Editing a nanobody against a bacterial MOSC domain-containing protein

The starting design was a nanobody (VHH) modelled against a bacterial MOSC domain-containing protein, touching it with all three CDRs and part of the framework. Nothing was assayed, so every structure and effect on binding here is a computed prediction.

Target sequence: MDTAQQVTLAAKKGIVGNANWGGWRQVTIMEKEIWESVTSSLGVTLDPSTRRANLMVSGIELAHSRDKVVSIGGVRIKMVNETAPCNLMEEACPGLEDALKPNWRGGAFGYVIDDGEITVGDDVCWVEEEA

Starting nanobody: QVQLQESGGGVVGPGGSLRLACAFSGRISDILIAAWFRQTPGEERDFVAAIYTSDDFTSYGDFVEGRFTITRDNAKNTVNLQMNFLKPEDTADYYCAAMTSDSRDGEFDYWGQGTQVTVSS

Folding the sequences together gives this model.
Amino acid sequence: MDTAQQVTLAAKKGIVGNANWGGWRQVTIMEKEIWESVTSSLGVTLDPSTRRANLMVSGIELAHSRDKVVSIGGVRIKMVNETAPCNLMEEACPGLEDALKPNWRGGAFGYVIDDGEITVGDDVCWVEEEA
Amino acid sequence: QVQLQESGGGVVGPGGSLRLACAFSGRISDILIAAWFRQTPGEERDFVAAIYTSDDFTSYGDFVEGRFTITRDNAKNTVNLQMNFLKPEDTADYYCAAMTSDSRDGEFDYWGQGTQVTVSS
């Protein structure tokens, strides 16, 4: 678990206090299962904050999620594109950048649809899109 | 593979308006986000506005304060920035940018050459 327990999300802006506030990458998300798999296969223990994603979630797959909407604690986020790793990941651990490059394993970003607060342990699920 | 050309910059007085246009050519169907940035000499580029091609969602930097509107014209393959109530602080080079589906880091890969906006007091 990250040490952060709760964050506030603002529609069209992102996470309160985040450097990307009001930008185009309002929230970055990474899969907990991917992080655990990659660090296990590399034989290392690395704090998830090494990736610098805003949120670590479990129970969904980010691969090919462009244009899908995820609900986290009732707050909706529209997914836009992957956030592939940069060379800073390789500097943190040899092999990390290459392990995170394929299939959106480095995470994804989106923009915030709803105002709300989310807390560690909140439900995460895809929202069915109504045509 | 995407080319961008800005136009519409110029000199206006405080409180004035300008409309910037960014014309896209090349592989424009791959564009996910079109955006405007601005830069003053010696500073990093500031995000101004973005429009998402899938649903026309828009995002604005806080300094915009409702004064600018980004829109898309698919018939002309342009993205426009309507700038109202201009302040001297808005003086900068304005750049359009595009993020395509080939981008993997969430950054803008294609940039225009810029158009100068000067708001003189």

Numbering is sequential along each chain, with no antibody scheme. The binder's I33, F37, F47, Y52 and F108 gathered around target W24. CDR1 also lay against target V80 and N81, CDR2 reached target D67 and Y111, and CDR3 ran past target R25, E82 and A84.

The first design, with D55T in CDR2 and E107D in CDR3, gained predicted affinity. T55 kept the hydrogen bond to target Y111 but gave up the salt bridge to target K78, while the shorter D107 still paired with target R25. The K78 bridge therefore seemed dispensable, though the contacts did not explain the gain. Both edits were carried forward.

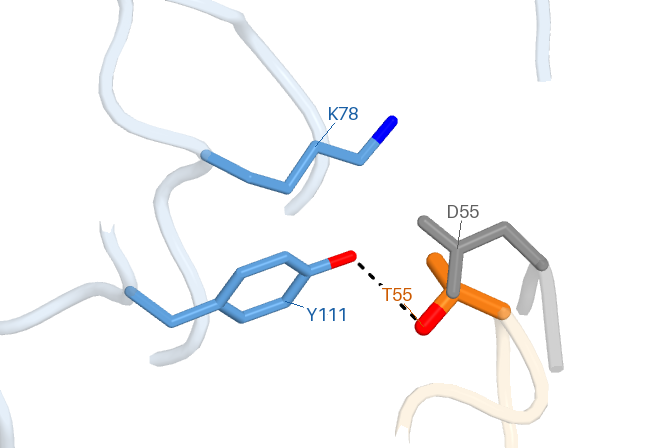
D55T beside target K78 and Y111, with the old side chain gray, the new one orange and target residues blue. In every panel, a dashed line is a polar contact in that particular model; the description keeps to bonds found in a majority of the models.

With R104Y and D105E in CDR3, predicted affinity decreased sharply. Y104 removed a positive charge near target K101 but hardly touched that residue. In the best design so far, D105 formed a salt bridge with target R51, rested on C86 and made backbone hydrogen bonds to R25 and A84. E105 held only A84, and binder G106 lost its backbone bond to target W24.

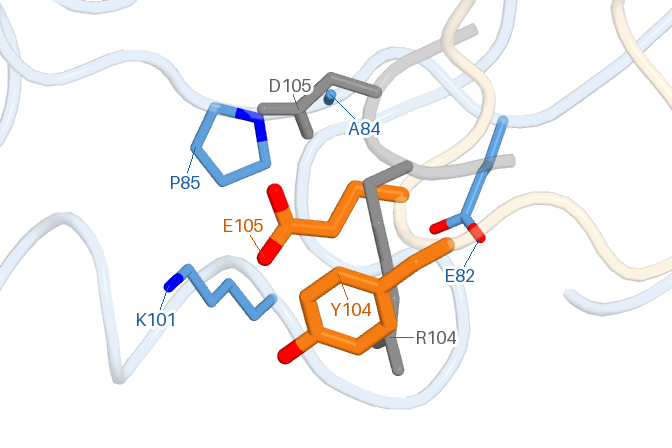
R104Y and D105E near target E82, A84, P85 and K101, with the old binder laid onto the new pose.

The computed effect of S54R in CDR2 and S101R in CDR3, judged against the best design so far, was a reduction in binding. R54 turned a hydrogen bond with target D67 into a salt bridge. However, binder positions 101 and 106 lost their backbone bonds to target N81 and R25, respectively, which may have outweighed the new charge pair.

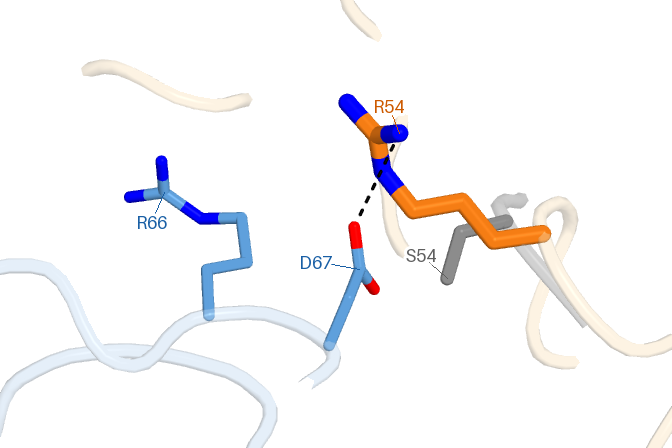
S54R beside target R66 and D67.

With F57Y in CDR2 and T100H in CDR3, modelled engagement with the target faded greatly. Y57 stayed against target K12 and Y111 and added hydrogen bonds to Q26 and the K12 backbone, while binder S101 gained one to target R66. Yet H100 lost threonine's slight contact with target N81, and binder I33 came off target W24. Extra hydrogen bonds did not guarantee a better prediction.

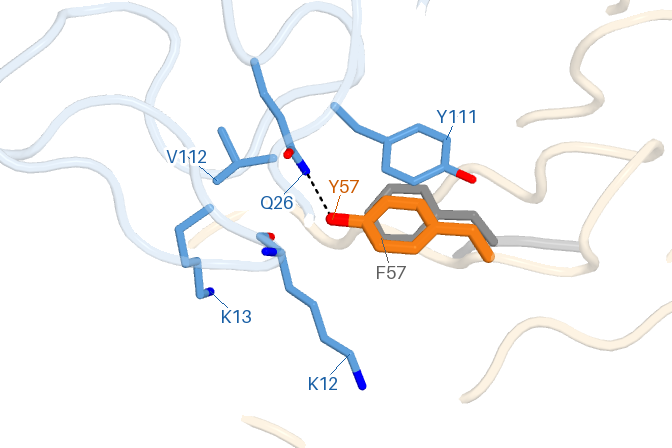
F57Y among target K12, K13, Q26 and Y111.

The Y52F and D105I variant lost much of its predicted affinity. In CDR2, F52 kept the ring contacts with target W24, V80 and Y111 but had no hydroxyl to bond to the W24 backbone. I105, uncharged and branched, retained target A84 while losing R25, R51 and C86. The binder's D62 salt bridge to target K13 and G106 bond to target W24 also went.

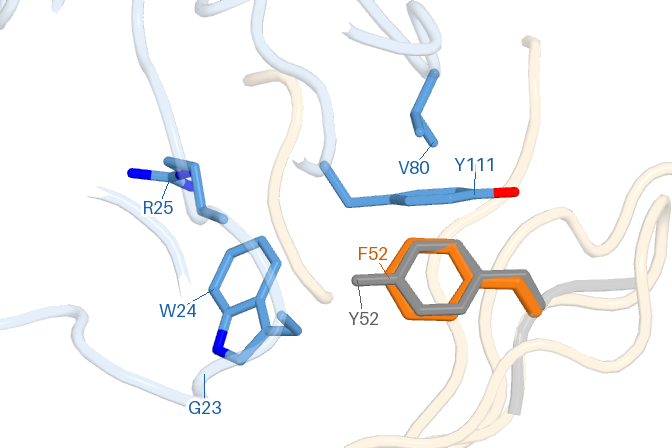
Y52F beside target W24, V80 and Y111.

For Y52E with F57Y, expected affinity decreased steeply. The binder could not be placed reliably, so there were no new contacts to read. Y52 had lain against target W24, V80 and Y111, and a carboxylate probably suited that hydrophobic patch poorly, although F57Y may have contributed.

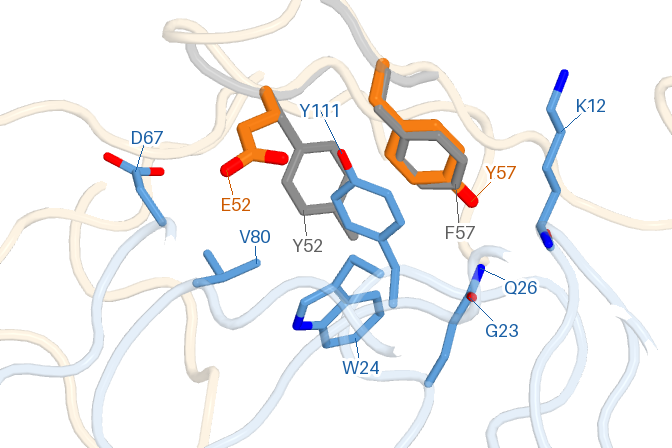
Y52E and F57Y laid onto the earlier design's pose, near target K12, W24, V80 and Y111.

The predicted effect of S103M and D105V, both in CDR3, was a large reduction in binding. Again the binding geometry was uncertain. S103 had only grazed target N81 and A84, whereas D105 had paired with target R51, so removing that acid was a plausible cause, though not an isolated one.

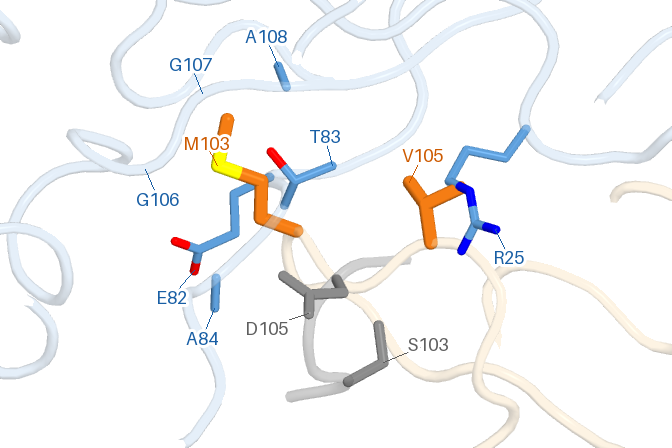
S103M and D105V laid onto the earlier design's pose, near target R25, E82, T83 and A84.

With A50S in CDR2 and D107T in CDR3, modelled engagement faded markedly. Binder position 50 only brushed target W24 as either residue. Neutral T107 lost the salt bridge to target R25, and neighbouring binder G106 lost its backbone bond to the same arginine. This suggested that an acid at 107 helped hold the loop in place.

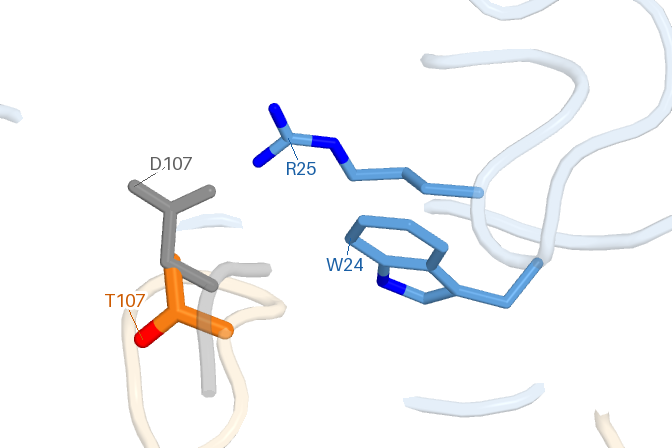
D107T beside target W24 and R25.

The design combining Y52F and S54R gained predicted affinity. F52 gave up the hydrogen bond to the target W24 backbone but stayed against W24, V80 and Y111, and R54 replaced serine's hydrogen bond to target D67 with a salt bridge. The ring at 52 apparently mattered more than its hydroxyl. Each edit had earlier been part of a losing pair, a reminder that a pair's result cannot be assigned to either member. Both were kept.

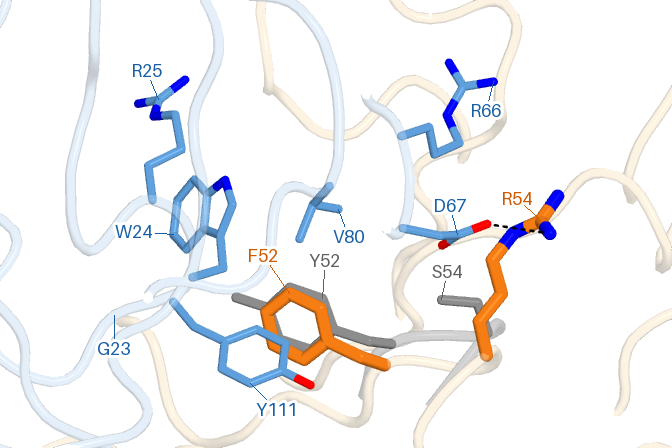
Y52F and S54R with target W24, D67, V80 and Y111.

With R54N and R104K, computed affinity decreased. N54 offered target D67 a hydrogen bond in place of the salt bridge. K104 preserved arginine's contacts with target E82 and A84 but lost its bond to the K101 backbone. Either loss could have mattered.

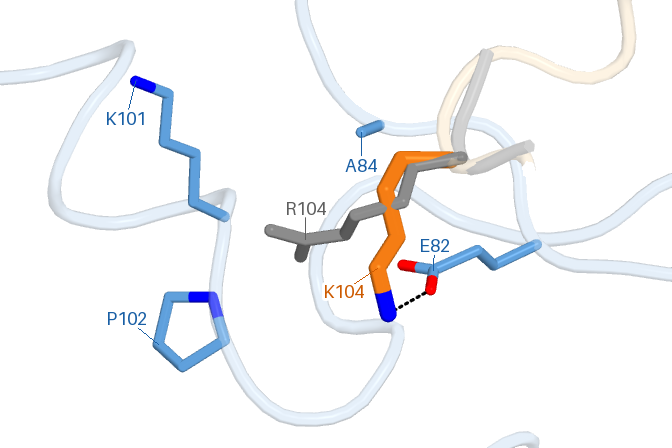
R104K near target E82, A84, K101 and P102.

The modelled effect of L32F and I33S in CDR1 was a large reduction in binding. No dependable pose emerged. L32 had rested on target R66 and N81, and I33 on target W24, V80 and F109. A small polar serine would probably leave that hydrophobic surface poorly covered, and the bulkier F32 may also have fitted badly.

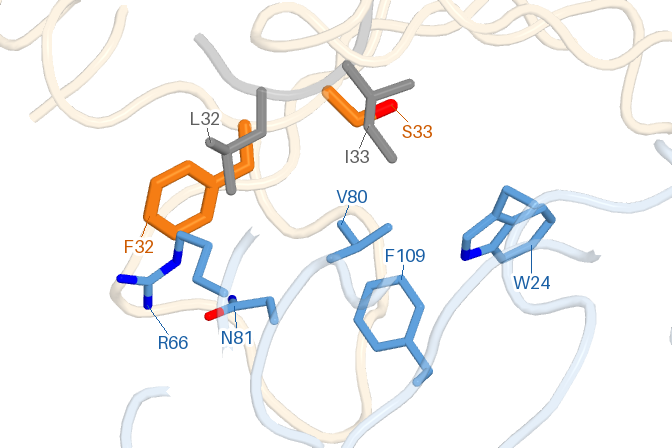
L32F and I33S with target W24, R66, V80, N81 and F109.

With F52P in CDR2 and F108K in CDR3, predicted engagement faded severely. Both rings had touched target W24. P52 reached only target Y111, K108 found no stable partner, and the binder shifted, bringing its A35 onto W24 and taking its F47 off. Stripping two aromatics from around the tryptophan likely undermined the core of the interface.

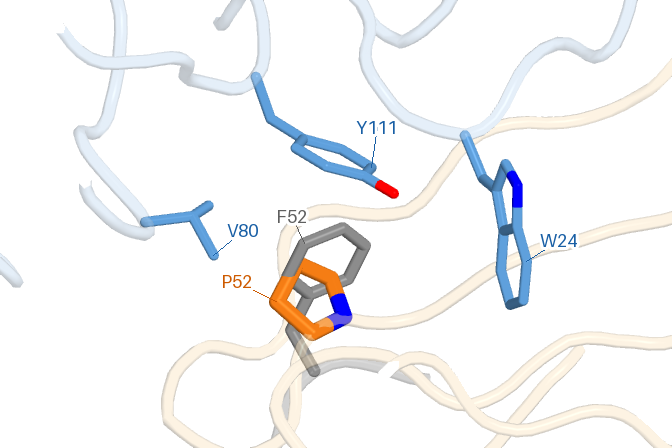
F52P beside target W24, V80 and Y111.

The R104K and G106R variant lost predicted affinity. R106 took over the contacts with target E82 and A84, including the salt bridge, while K104 was left without a lasting contact. Glycine's backbone bonds to target W24 and R25 disappeared, perhaps because the loop could not keep that close approach with a large side chain at 106.

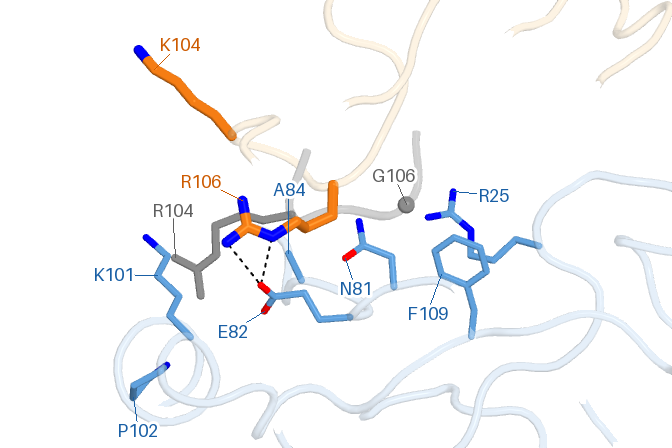
R104K and G106R near target R25, E82, A84 and K101.

For F52L with S59G, both in CDR2, expected affinity decreased substantially. Leucine still met target V80 and Y111 but missed W24, and G59 lost serine's hydrogen bond to the target G23 backbone. Binder I33 also left target W24, and new contacts from binder F57 to target K78 and I113 evidently did not compensate. An aliphatic side chain may not have been enough at 52.

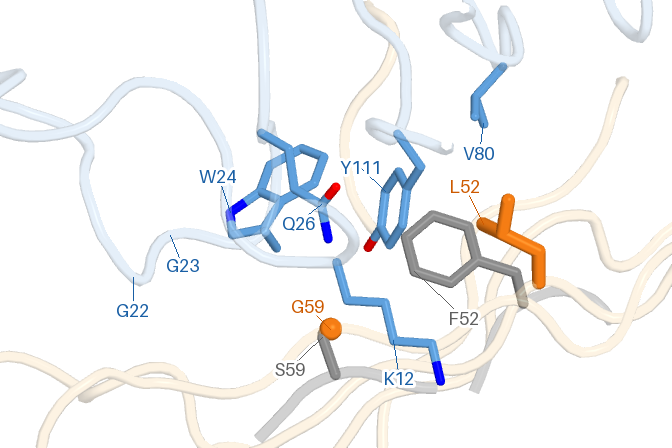
F52L and S59G with target G23, W24, V80 and Y111.

The predicted effect of S101R and D105E on binding, judged against the best design so far, was an improvement. R101 made a backbone bond to target N81 despite sitting near the like-charged target R66. D105 had held only target R25 in the preceding best design's model. E105 kept that bond, paired with target R51, lay against P85 and C86, and bonded to the A84 and C86 backbones. Binder R104 also moved from target E82 to E97. Glutamate's extra reach may have helped, but only in context, since both edits had appeared in losing designs. Both were carried forward.

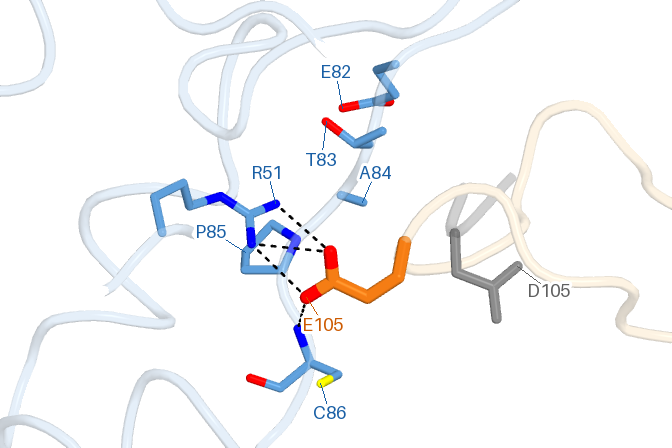
D105E beside target R51, A84, P85 and C86.

With R54S and F57Y, modelled engagement faded sharply. S54 scarcely reached target D67, so that salt bridge was gone, while Y57 added a hydrogen bond to the target K12 backbone. Over in CDR3, R101 lost its bond to target N81 and R104 its bridge to target E97.

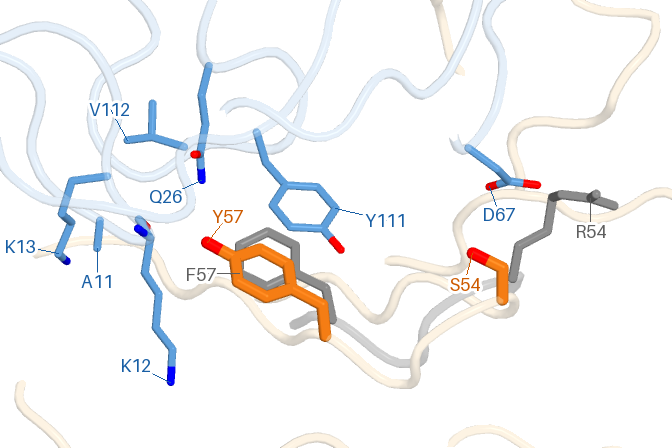
R54S and F57Y near target K12, Q26, D67 and Y111.

The L32Q and R104K variant lost a great deal of predicted affinity. Q32 gave up leucine's contact with target N81. K104 merely skimmed target A84, where arginine had reached target E97 and the P85 backbone, possibly thanks to its longer, forked side chain. Binder G106 also lost its bond to target R25.

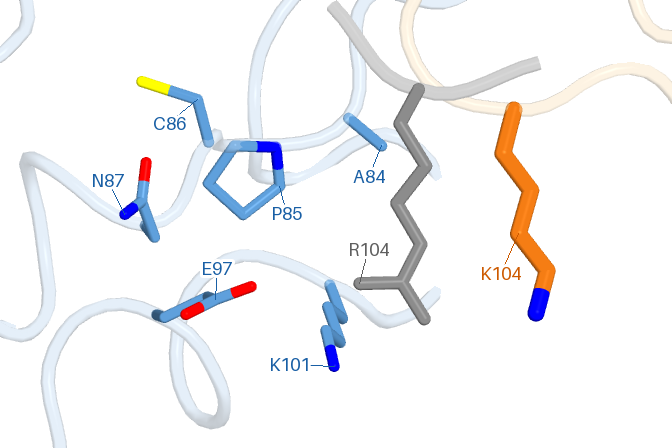
R104K near target A84, P85, E97 and K101.

The best design overall carried Y52F, S54R, D55T, S101R, D105E and E107D. It was predicted to bind far better than the start, with a confidently modelled interface.

Final nanobody: QVQLQESGGGVVGPGGSLRLACAFSGRISDILIAAWFRQTPGEERDFVAAIFTRTDFTSYGDFVEGRFTITRDNAKNTVNLQMNFLKPEDTADYYCAAMTRDSREGDFDYWGQGTQVTVSS

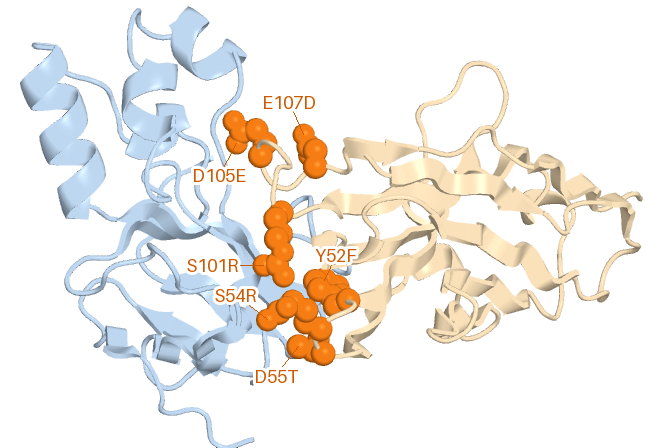
The final complex, with the target pale blue, the binder pale orange and side chains that differ from the start as orange spheres.

Taken together, the predictions favored a hydrophobic cluster around target W24, V80, F109 and Y111, built from binder I33, F37, F47, M99, F108 and an aromatic ring at 52. Around it they favored complementary charges: binder R54 for target D67, R104 for target E82 or E97, E105 for target R51, and D107 for target R25. Binder T55 and S59 supplied short polar contacts, and the backbones of R101 and G106 tied CDR3 to the target.

Because edits came in pairs, these preferences remain inferences. The predictions disfavored designs that removed the rings at binder 52 or 108, made 32 or 33 polar, neutralized 105 or 107, or replaced R104 or G106. Every design with tyrosine in place of binder F57 also fared far worse, even when it added hydrogen bonds.